Target, the universal stress protein UspA from Methanocella: MKVLLATDGMPHTERAVDYAIDHASRYKAELFVVYVLSPDREQRTAWAEGKRTVQAIKLKALSQEVGVTTMLEAGDPAESILRAADKICADFIILGASGRHEGGRRPLGSVSGKVARDAGCSIMIIR

Starting nanobody: EVQLVESGGGLVQPGGSLRLSCAASGYTSSDLVNGWYRQAPGKGREFVAAILPDGDIYYADSVKGRFTISRDNSKNTVYLQMNSLRAEDTAVYYCAAFNLSPNARAYWGQGTQVTVSS

Modelled complex:
């Protein structure tokens, strides 16, 4: 079973990271992490931030002996996540909630909404 | 034969300091990632700190500014300096050595107990 975690490295995605690691440990799943580089940043800075973020996730995953394959992608976030999922033949995509929908139940941010509509596999959105 | 031996644990009051050591044999510590992990009673093991072969250092948010990882290549030893200790730092501390491949298998030490109690 192959699980793809998509993250932008922001604090609001920490629960999705923890969920993905725990899920992969419990179900003996292969964990893949895709980080989509911010187009608003200088490329060298965006790459360094992405590398450091996925490296921190790998170190965290080792606490439960979960190996992680990492991917850094550029381009539109939703398209990049979908492309990564197709590349690895993901069985599940795990996303963190994004945007500010505190207080009320809000469906999905633009990235997670597009992924949910167009994904060829199950998705999980962790708030 | 790879071996990791932790030392330096003990009982300390809140606000105190301890220095953990991880003596390695059977590999060159600078060739692998060297990390510290901890496990409190009734909890899962959690990441504390790591130093990579290229010298990059990572800390868990809960210990940043209080803990410092270092490596002495001449002694094949990795250290964790723990300052401003708190009750929530109470745990068995394990050192680990591993490479960053997706199929990485970690070598673990036996653990050393750190207890922070007033």
């Amino acid at each position: 079973m192959k699980v793809l975690l998509a993250t932008d490295g922001m604090p609001h995605t920490e629960r999705a990271v923890d969920y993905a690691i725990d899920h992969a440990s419990r179900y003996k799943a292969e964990l893949f992490v895709v980080y989509v580089l911010s187009p608003d940043r200088e490329q060298r800075t965006a790459w360094a931030e992405g590398k450091r973020t996925v490296q921190a996730i790998k170190l965290k995953a080792l606490s439960q002996e979960v190996g992680v394959t990492t991917m850094l992608e550029a381009g539109d976030p939703a398209e990049s996540i979908l492309r990564a999922a197709d590349k690895i033949c993901a069985d599940f995509i795990i996303l963190g909630a994004s945007g500010r929908h505190e207080g009320g139940r809000r469906p999905l941010g633009s990235v997670s909404g597009k992924v949910a509509r167009d994904a060829g596999c199950s998705i999980m959105i962790i708030r | 034969e790879v071996q990791l031996v932790e030392s330096g644990g003990g009982l300390v009051q809140p606000g105190g300091s301890l220095r953990l050591s991880c003596a390695a044999s059977g590999y060159t510590s600078s060739d692998l990632v060297n990390g510290w992990y901890r496990q409190a009673p009734g909890k899962g093991r959690e990441f504390v700190a790591a130093i990579l072969p290229d010298g990059d250092i990572y800390y868990a948010d809960s210990v940043k500014g209080r803990f410092t990882i270092s490596r002495d290549n001449s002694k094949n030893t990795v250290y964790l300096q723990m300052n401003s200790l708190r009750a929530e730092d109470t745990a068995v501390y394990y050192c680990a050595a591993f490479n960053l491949s997706p199929n990485a298998r970690a070598y673990w030490g036996q653990g050393t107990q750190v207890t922070v109690s007033s």

The site is a target helix running from R52 to S63, the following loop from E65 to V68, and nearby E14. At the start, binder Y37, F47, A50, Y58 and F98 gather around target L59, while Y37, F98 and A106 meet target L62. Numbering is sequential along each chain, not an antibody scheme.

All structures and binding effects here are computed, not measured. Each candidate is made from and compared with the parent, the best design so far.

## Candidate 1

Q: What happens to binding with A to M at position 50 and I to M at position 57?

A: It likely drops sharply. Binder A50 fits against target L59, and the backbone of binder I57 hydrogen-bonds to target R52. The candidate has no reliable pose, so its contacts are unknown. Methionine may be too long for the space beside target L59, but either replacement could be responsible.

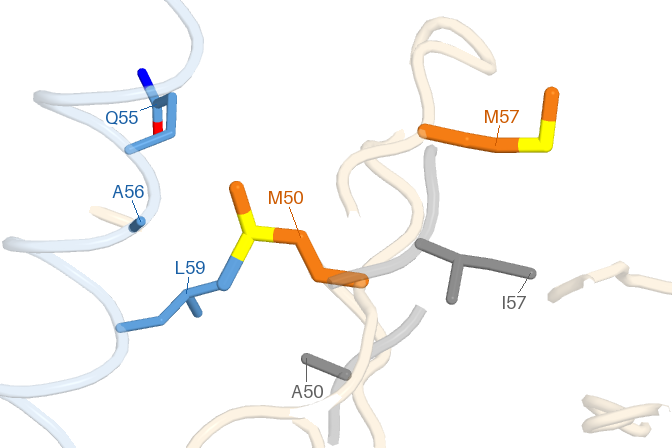
A to M at positions 50 and 57 near target Q55, A56 and L59, with old side chains gray, new ones orange and target residues blue. Only one of the repeated predictions is pictured each time, with dashes for its possible hydrogen bonds; the text follows the consensus of the predictions, so the two can differ.

## Candidate 2

Q: I need a binder at least as good as the parent. Does P to D at position 102 with A to S at position 104 clear that bar?

A: Yes, and it is predicted to surpass it. In CDR3, binder D102 gives up proline's contact with target T69, while S104 now brushes target L62 and the loop. Between them, binder N103 gains packing on target K58 and hydrogen bonds to the backbone of target K58 and V66, although binder R45 loses its salt bridge to target E65. Removing a rigid proline may let CDR3 settle, but neither replacement is tested alone. Both carry forward into the new parent.

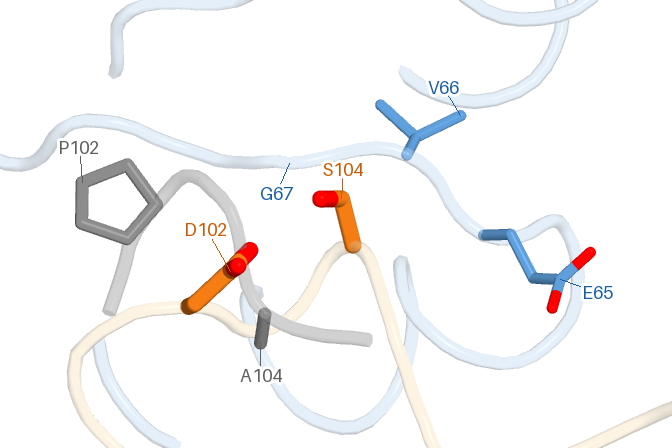
P to D at position 102 and A to S at position 104 near target E65, V66 and G67, with the old binder overlaid on the new pose.

## Candidate 3

Q: Does Y to F at position 58 with N to G at position 103 weaken binding?

A: No, predicted binding looks unaffected. Binder F58 covers target R52, Q55, A56 and L59 just as tyrosine does. Glycine gives up binder N103's hydrogen bonds, while the salt bridge to target E65 returns. Gains and losses may cancel, and the parent stays.

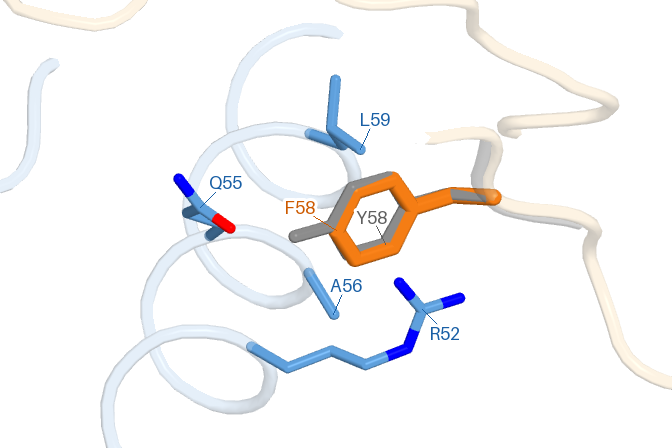
Y to F at position 58 beside target R52, Q55, A56 and L59.

## Candidate 4

Q: How does binding respond to I to L at position 57 and S to A at position 104?

A: It likely stays put. Binder position 57 bonds to target R52 through its backbone, which leucine preserves. Binder A104 grazes target L62 and the loop as serine does, so the hydroxyl seems dispensable. Neither replacement is kept.

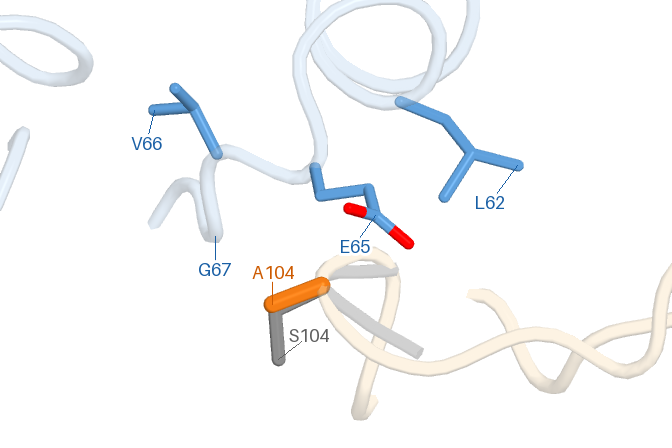
S to A at position 104 beside target L62, E65, V66 and G67.

## Candidate 5

Q: Is a candidate with A to V at position 50 and Y to R at position 58 at least as good as the parent?

A: No, it is predicted to fall far short. Both original residues touch target L59, and the candidate finds no dependable pose. Branched valine may crowd that leucine, while arginine would bring positive charge close to target R52.

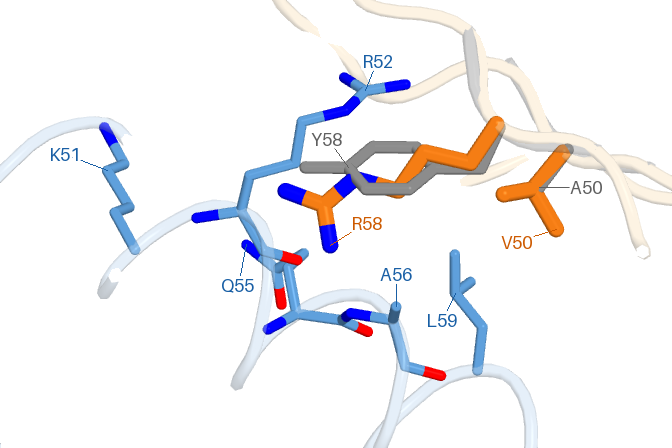
Y to R at position 58 and A to V at position 50, overlaid on the parent's pose near target K51, R52, Q55, A56 and L59.

## Candidate 6

Q: Do Y to V at position 58 and F to M at position 98 weaken binding?

A: Yes, greatly, in the prediction. Binder V58 reaches only target L59, where the ring spans R52 to L59. Binder M98 keeps target L62 but loses L59. Hydrogen bonds to target R52 and K58 also go, suggesting that greasy side chains need enough breadth to seat the helix.

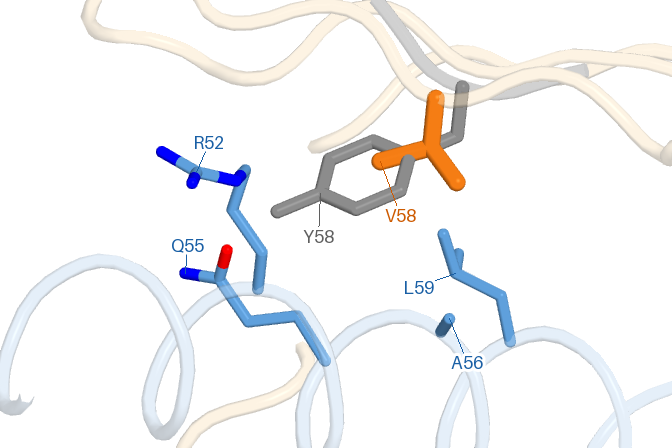
Y to V at position 58 beside target R52, Q55, A56 and L59.

## Candidate 7

Q: What happens to binding with Y to G at position 58 and S to Y at position 104?

A: It likely falls steeply. Binder G58 hardly meets the helix, while Y104 rests on target L62 and G67. The pose moves, the backbone bond to target R52 breaks, and binder K64 approaches that like-charged arginine. A ring added in CDR3 apparently cannot offset one removed from CDR2.

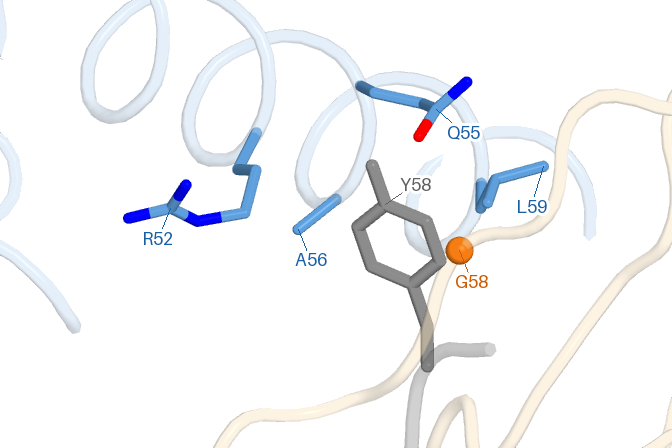
Y to G at position 58 beside target R52, Q55, A56 and L59.

## Candidate 8

Q: With Y to D at position 58 and S to K at position 104, does the candidate reach the parent's standard?

A: No, its predicted binding is far weaker. The charges look complementary to target R52 and E65, yet neither new residue forms a salt bridge. Binder D58 packs only against target L59, a poor partner for a charge, and binder K104 just skims target E65 and G67.

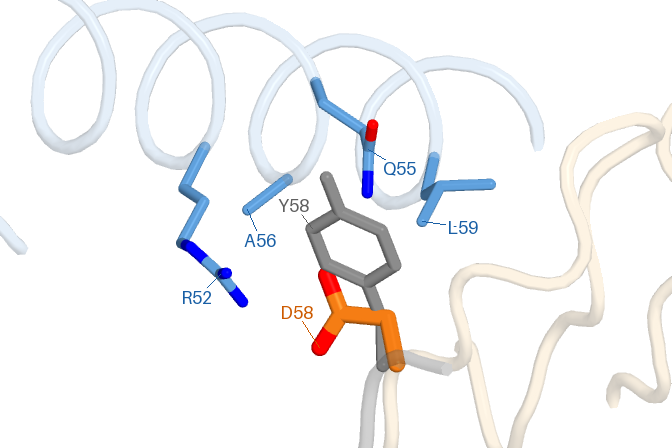
Y to D at position 58 beside target R52, Q55, A56 and L59.

## Candidate 9

Q: Does A to G at position 50 with R to E at position 105 weaken binding?

A: Yes, the model says it does. Without its methyl group, binder position 50 loses target L59, and binder E105 loses arginine's light touch on target L62. Binder N103 also loosens its hold. Alanine may be just the size to fill the gap, though the charge reversal could matter too.

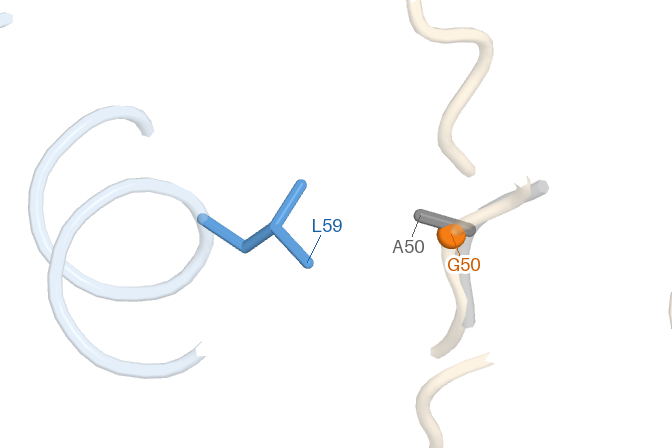
A to G at position 50 beside target L59.

## Candidate 10

Q: What do I to L at position 57 and R to Q at position 105 do to binding?

A: It likely stays level. Binder L57 keeps the backbone bond to target R52. Binder Q105 drops the faint contact with target L62, suggesting that arginine contributes little there. The parent stays.

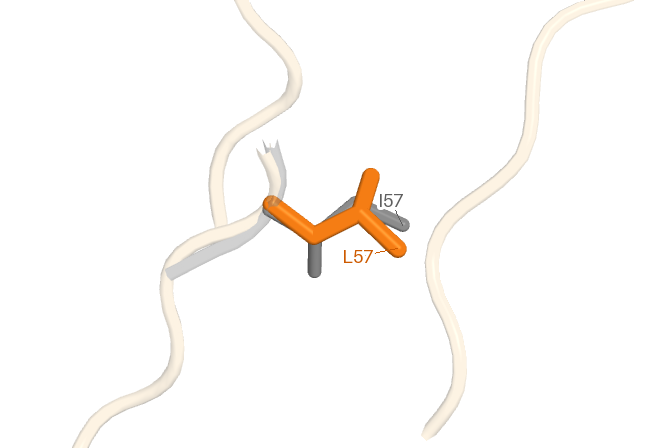
I to L at position 57, with no target residue close enough to draw.

## Candidate 11

Q: I need to match the parent or beat it. Will L to D at position 52 with A to S at position 106 do?

A: No, it is expected to fall well short. Binder D52, replacing a leucine that grazes target Q55, joins binder D54 and D56 in new salt bridges to target K51. But binder S106 loses alanine's packing on target L62, and hydrogen bonds to target K58 and S63 vanish. Exposed charge pairs probably repay little of that loss.

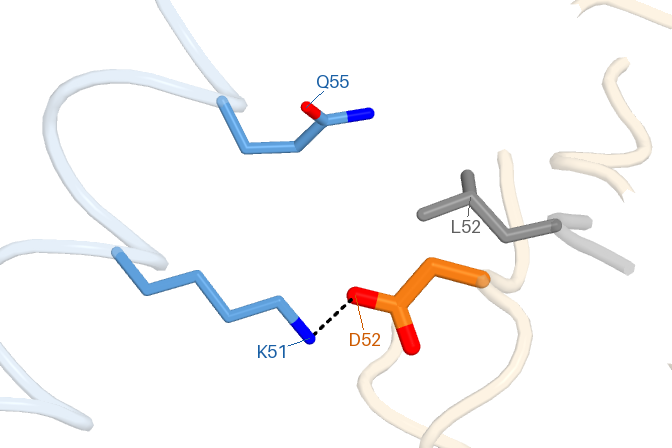
L to D at position 52 beside target K51 and Q55.

## Candidate 12

Q: Do L to Q at position 52 and N to D at position 103 weaken binding?

A: Yes, the predicted loss is large. Binder Q52 brushes target Q55 much as leucine does, but binder D103 loses asparagine's hold on target K58, V66, G67 and V68. An amide can donate hydrogen bonds to backbone carbonyls, whereas a carboxylate cannot. Since the glycine in candidate 3 is tolerated, the added charge may also be costly.

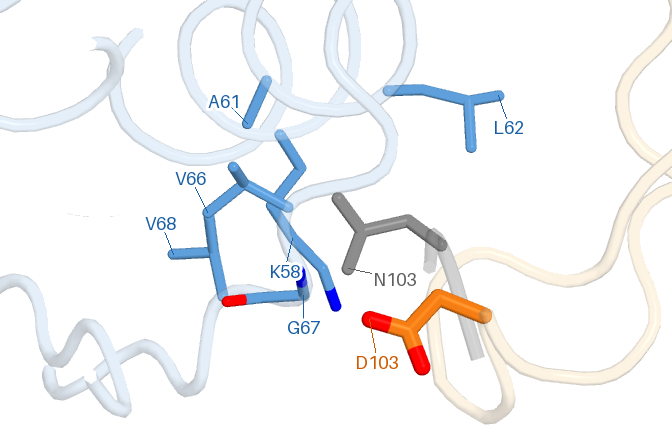
N to D at position 103 beside target K58, A61, L62, V66, G67 and V68.

## Candidate 13

Q: What happens to binding with Y to N at position 58 and A to L at position 106?

A: It likely goes down a long way. Binder L106 reaches target E65 as well as L62, but binder N58 retains only target L59. Binder I57 and N103 lose their bonds to target R52 and K58, and neighbors make new contacts with both. Again, losing the ring seems to unsettle the fit.

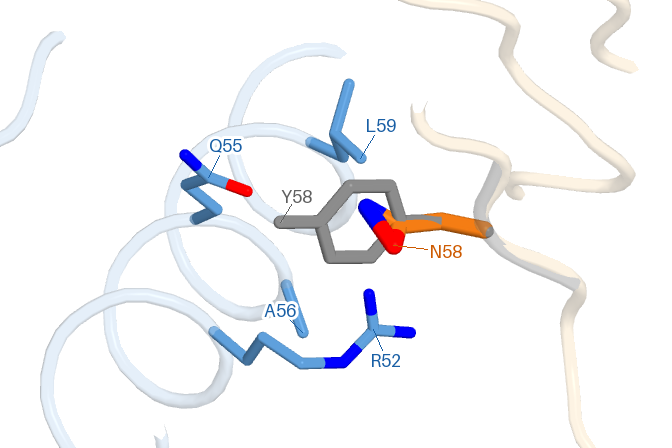
Y to N at position 58 beside target R52, Q55, A56 and L59.

## Candidate 14

Q: Does Y to F at position 58 with R to T at position 105 meet the bar set by the parent?

A: Yes, and the prediction puts it ahead. Binder F58 covers the same helix residues as tyrosine, and T105 touches target L62 as lightly as arginine, so the contacts do not explain the gain. Shedding a hydroxyl or a flexible charged side chain may help. Both replacements carry forward into the new parent.

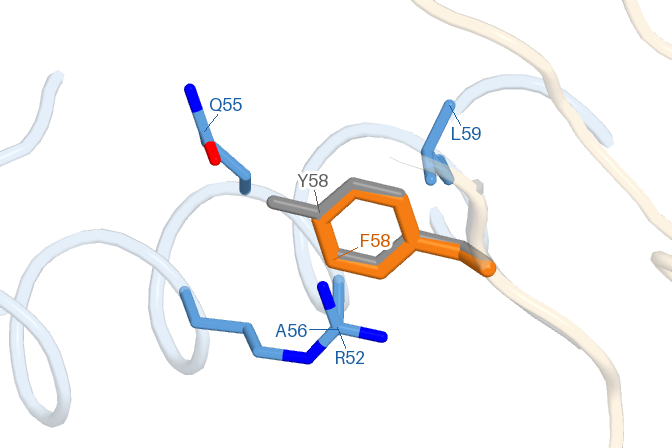
Y to F at position 58 beside target R52, Q55, A56 and L59.

## Candidate 15

Q: Does I to L at position 57 with S to G at position 101 weaken binding?

A: Yes, it likely does. The replaced positions keep their contacts with target R52 and K58. However, binder N103 trades its bonds to target K58 and V66 for one to T69, and binder D102 pairs with target K58. Since L57 is tolerated in earlier candidates, flexible glycine may be what rearranges CDR3.

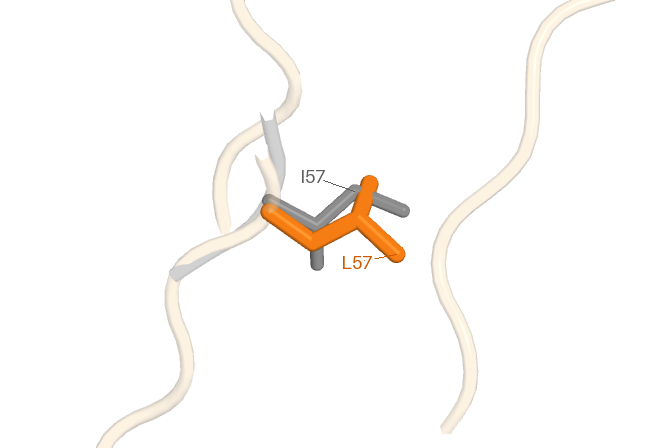
I to L at position 57, with no target residue near enough to show.

## Candidate 16

Q: How does binding change with F to Y at position 58 and A to P at position 106?

A: It likely goes down. Binder Y58 adds a hydrogen bond to target Q55, and binder P106 still sits against target L62. Yet binder N103 lets go of target K58 and V66. Proline may constrain CDR3 awkwardly, though the return to tyrosine could share the cost.

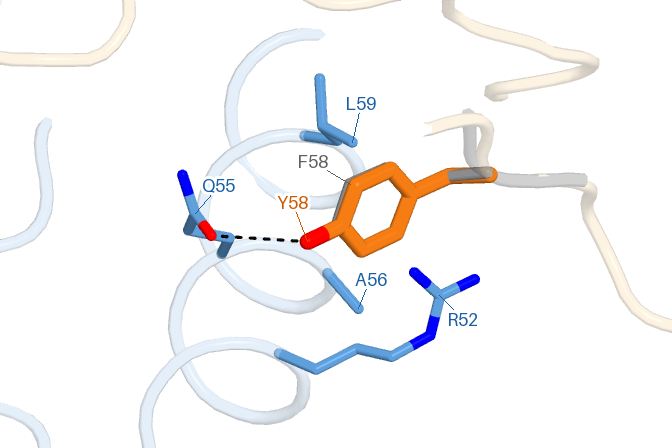
F to Y at position 58 beside target R52, Q55, A56 and L59.

## Candidate 17

Q: Is a candidate with D to Q at position 56 and F to Y at position 98 as good as the parent?

A: No, it is predicted to fall short. Binder Y98 keeps target L59 and L62 and adds a hydrogen bond to target Q55. Binder Q56 still grazes target R52 but lacks aspartate's complementary charge, and binder N103 loses its bond to target V66. Either that neutralization or a hydroxyl among the leucines could be unfavorable.

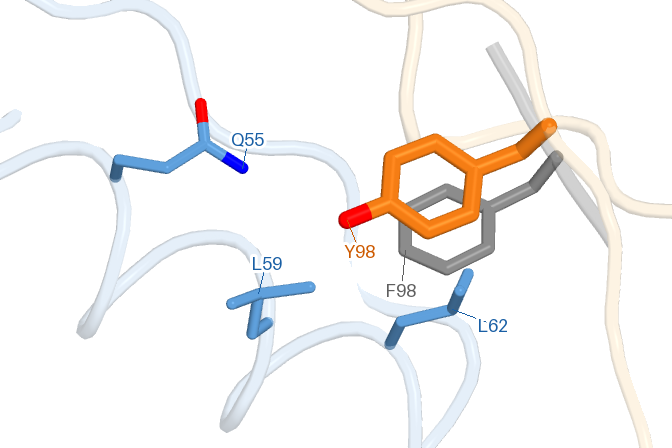
F to Y at position 98 beside target Q55, L59 and L62.

## Candidate 18

Q: Do I to L at position 57 and N to G at position 103 weaken binding?

A: Yes, in the model they do. Binder L57 keeps its backbone bond, while G103 loses all of asparagine's contacts with target K58 and the loop. Glycine is the likelier cause, which hints that F58 or the restored salt bridge masks its cost in candidate 3.

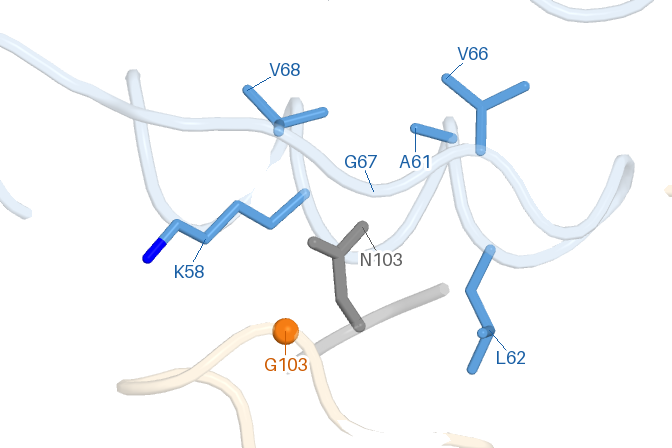
N to G at position 103 beside target K58, A61, L62, V66, G67 and V68.

## What this target wants

The best design is candidate 14, with a confidently modelled interface and far better predicted binding than the start. It carries Y to F at position 58, P to D at 102, A to S at 104 and R to T at 105.

Final sequence: EVQLVESGGGLVQPGGSLRLSCAASGYTSSDLVNGWYRQAPGKGREFVAAILPDGDIFYADSVKGRFTISRDNSKNTVYLQMNSLRAEDTAVYYCAAFNLSDNSTAYWGQGTQVTVSS

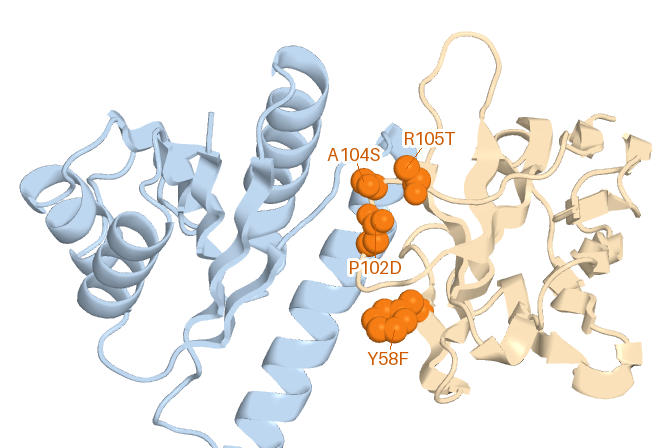
The final complex, with the target pale blue, the binder pale orange and side chains that differ from the start as orange spheres.

The predictions favor a snug hydrophobic cradle for target L59 and L62, built from binder Y37, F47, A50, F58, F98, A106 and W108. Position 58 appears to need an aromatic ring lying along the helix. Phenylalanine seems to suit position 98, and small alanine positions 50 and 106.

They also favor hydrogen bonds involving the target backbone, from binder Y37, R45 and especially the neutral amide of N103. Binder position 57 works through its own backbone and accepts leucine in some pairings, while positions 104 and 105 allow modest variation.

Because replacements come in pairs, single-position lessons remain inferences. The predictions argue against removing the ring at binder position 58, resizing 50, placing an acid at 103, or trading leucine packing and N103's hold for extra salt bridges.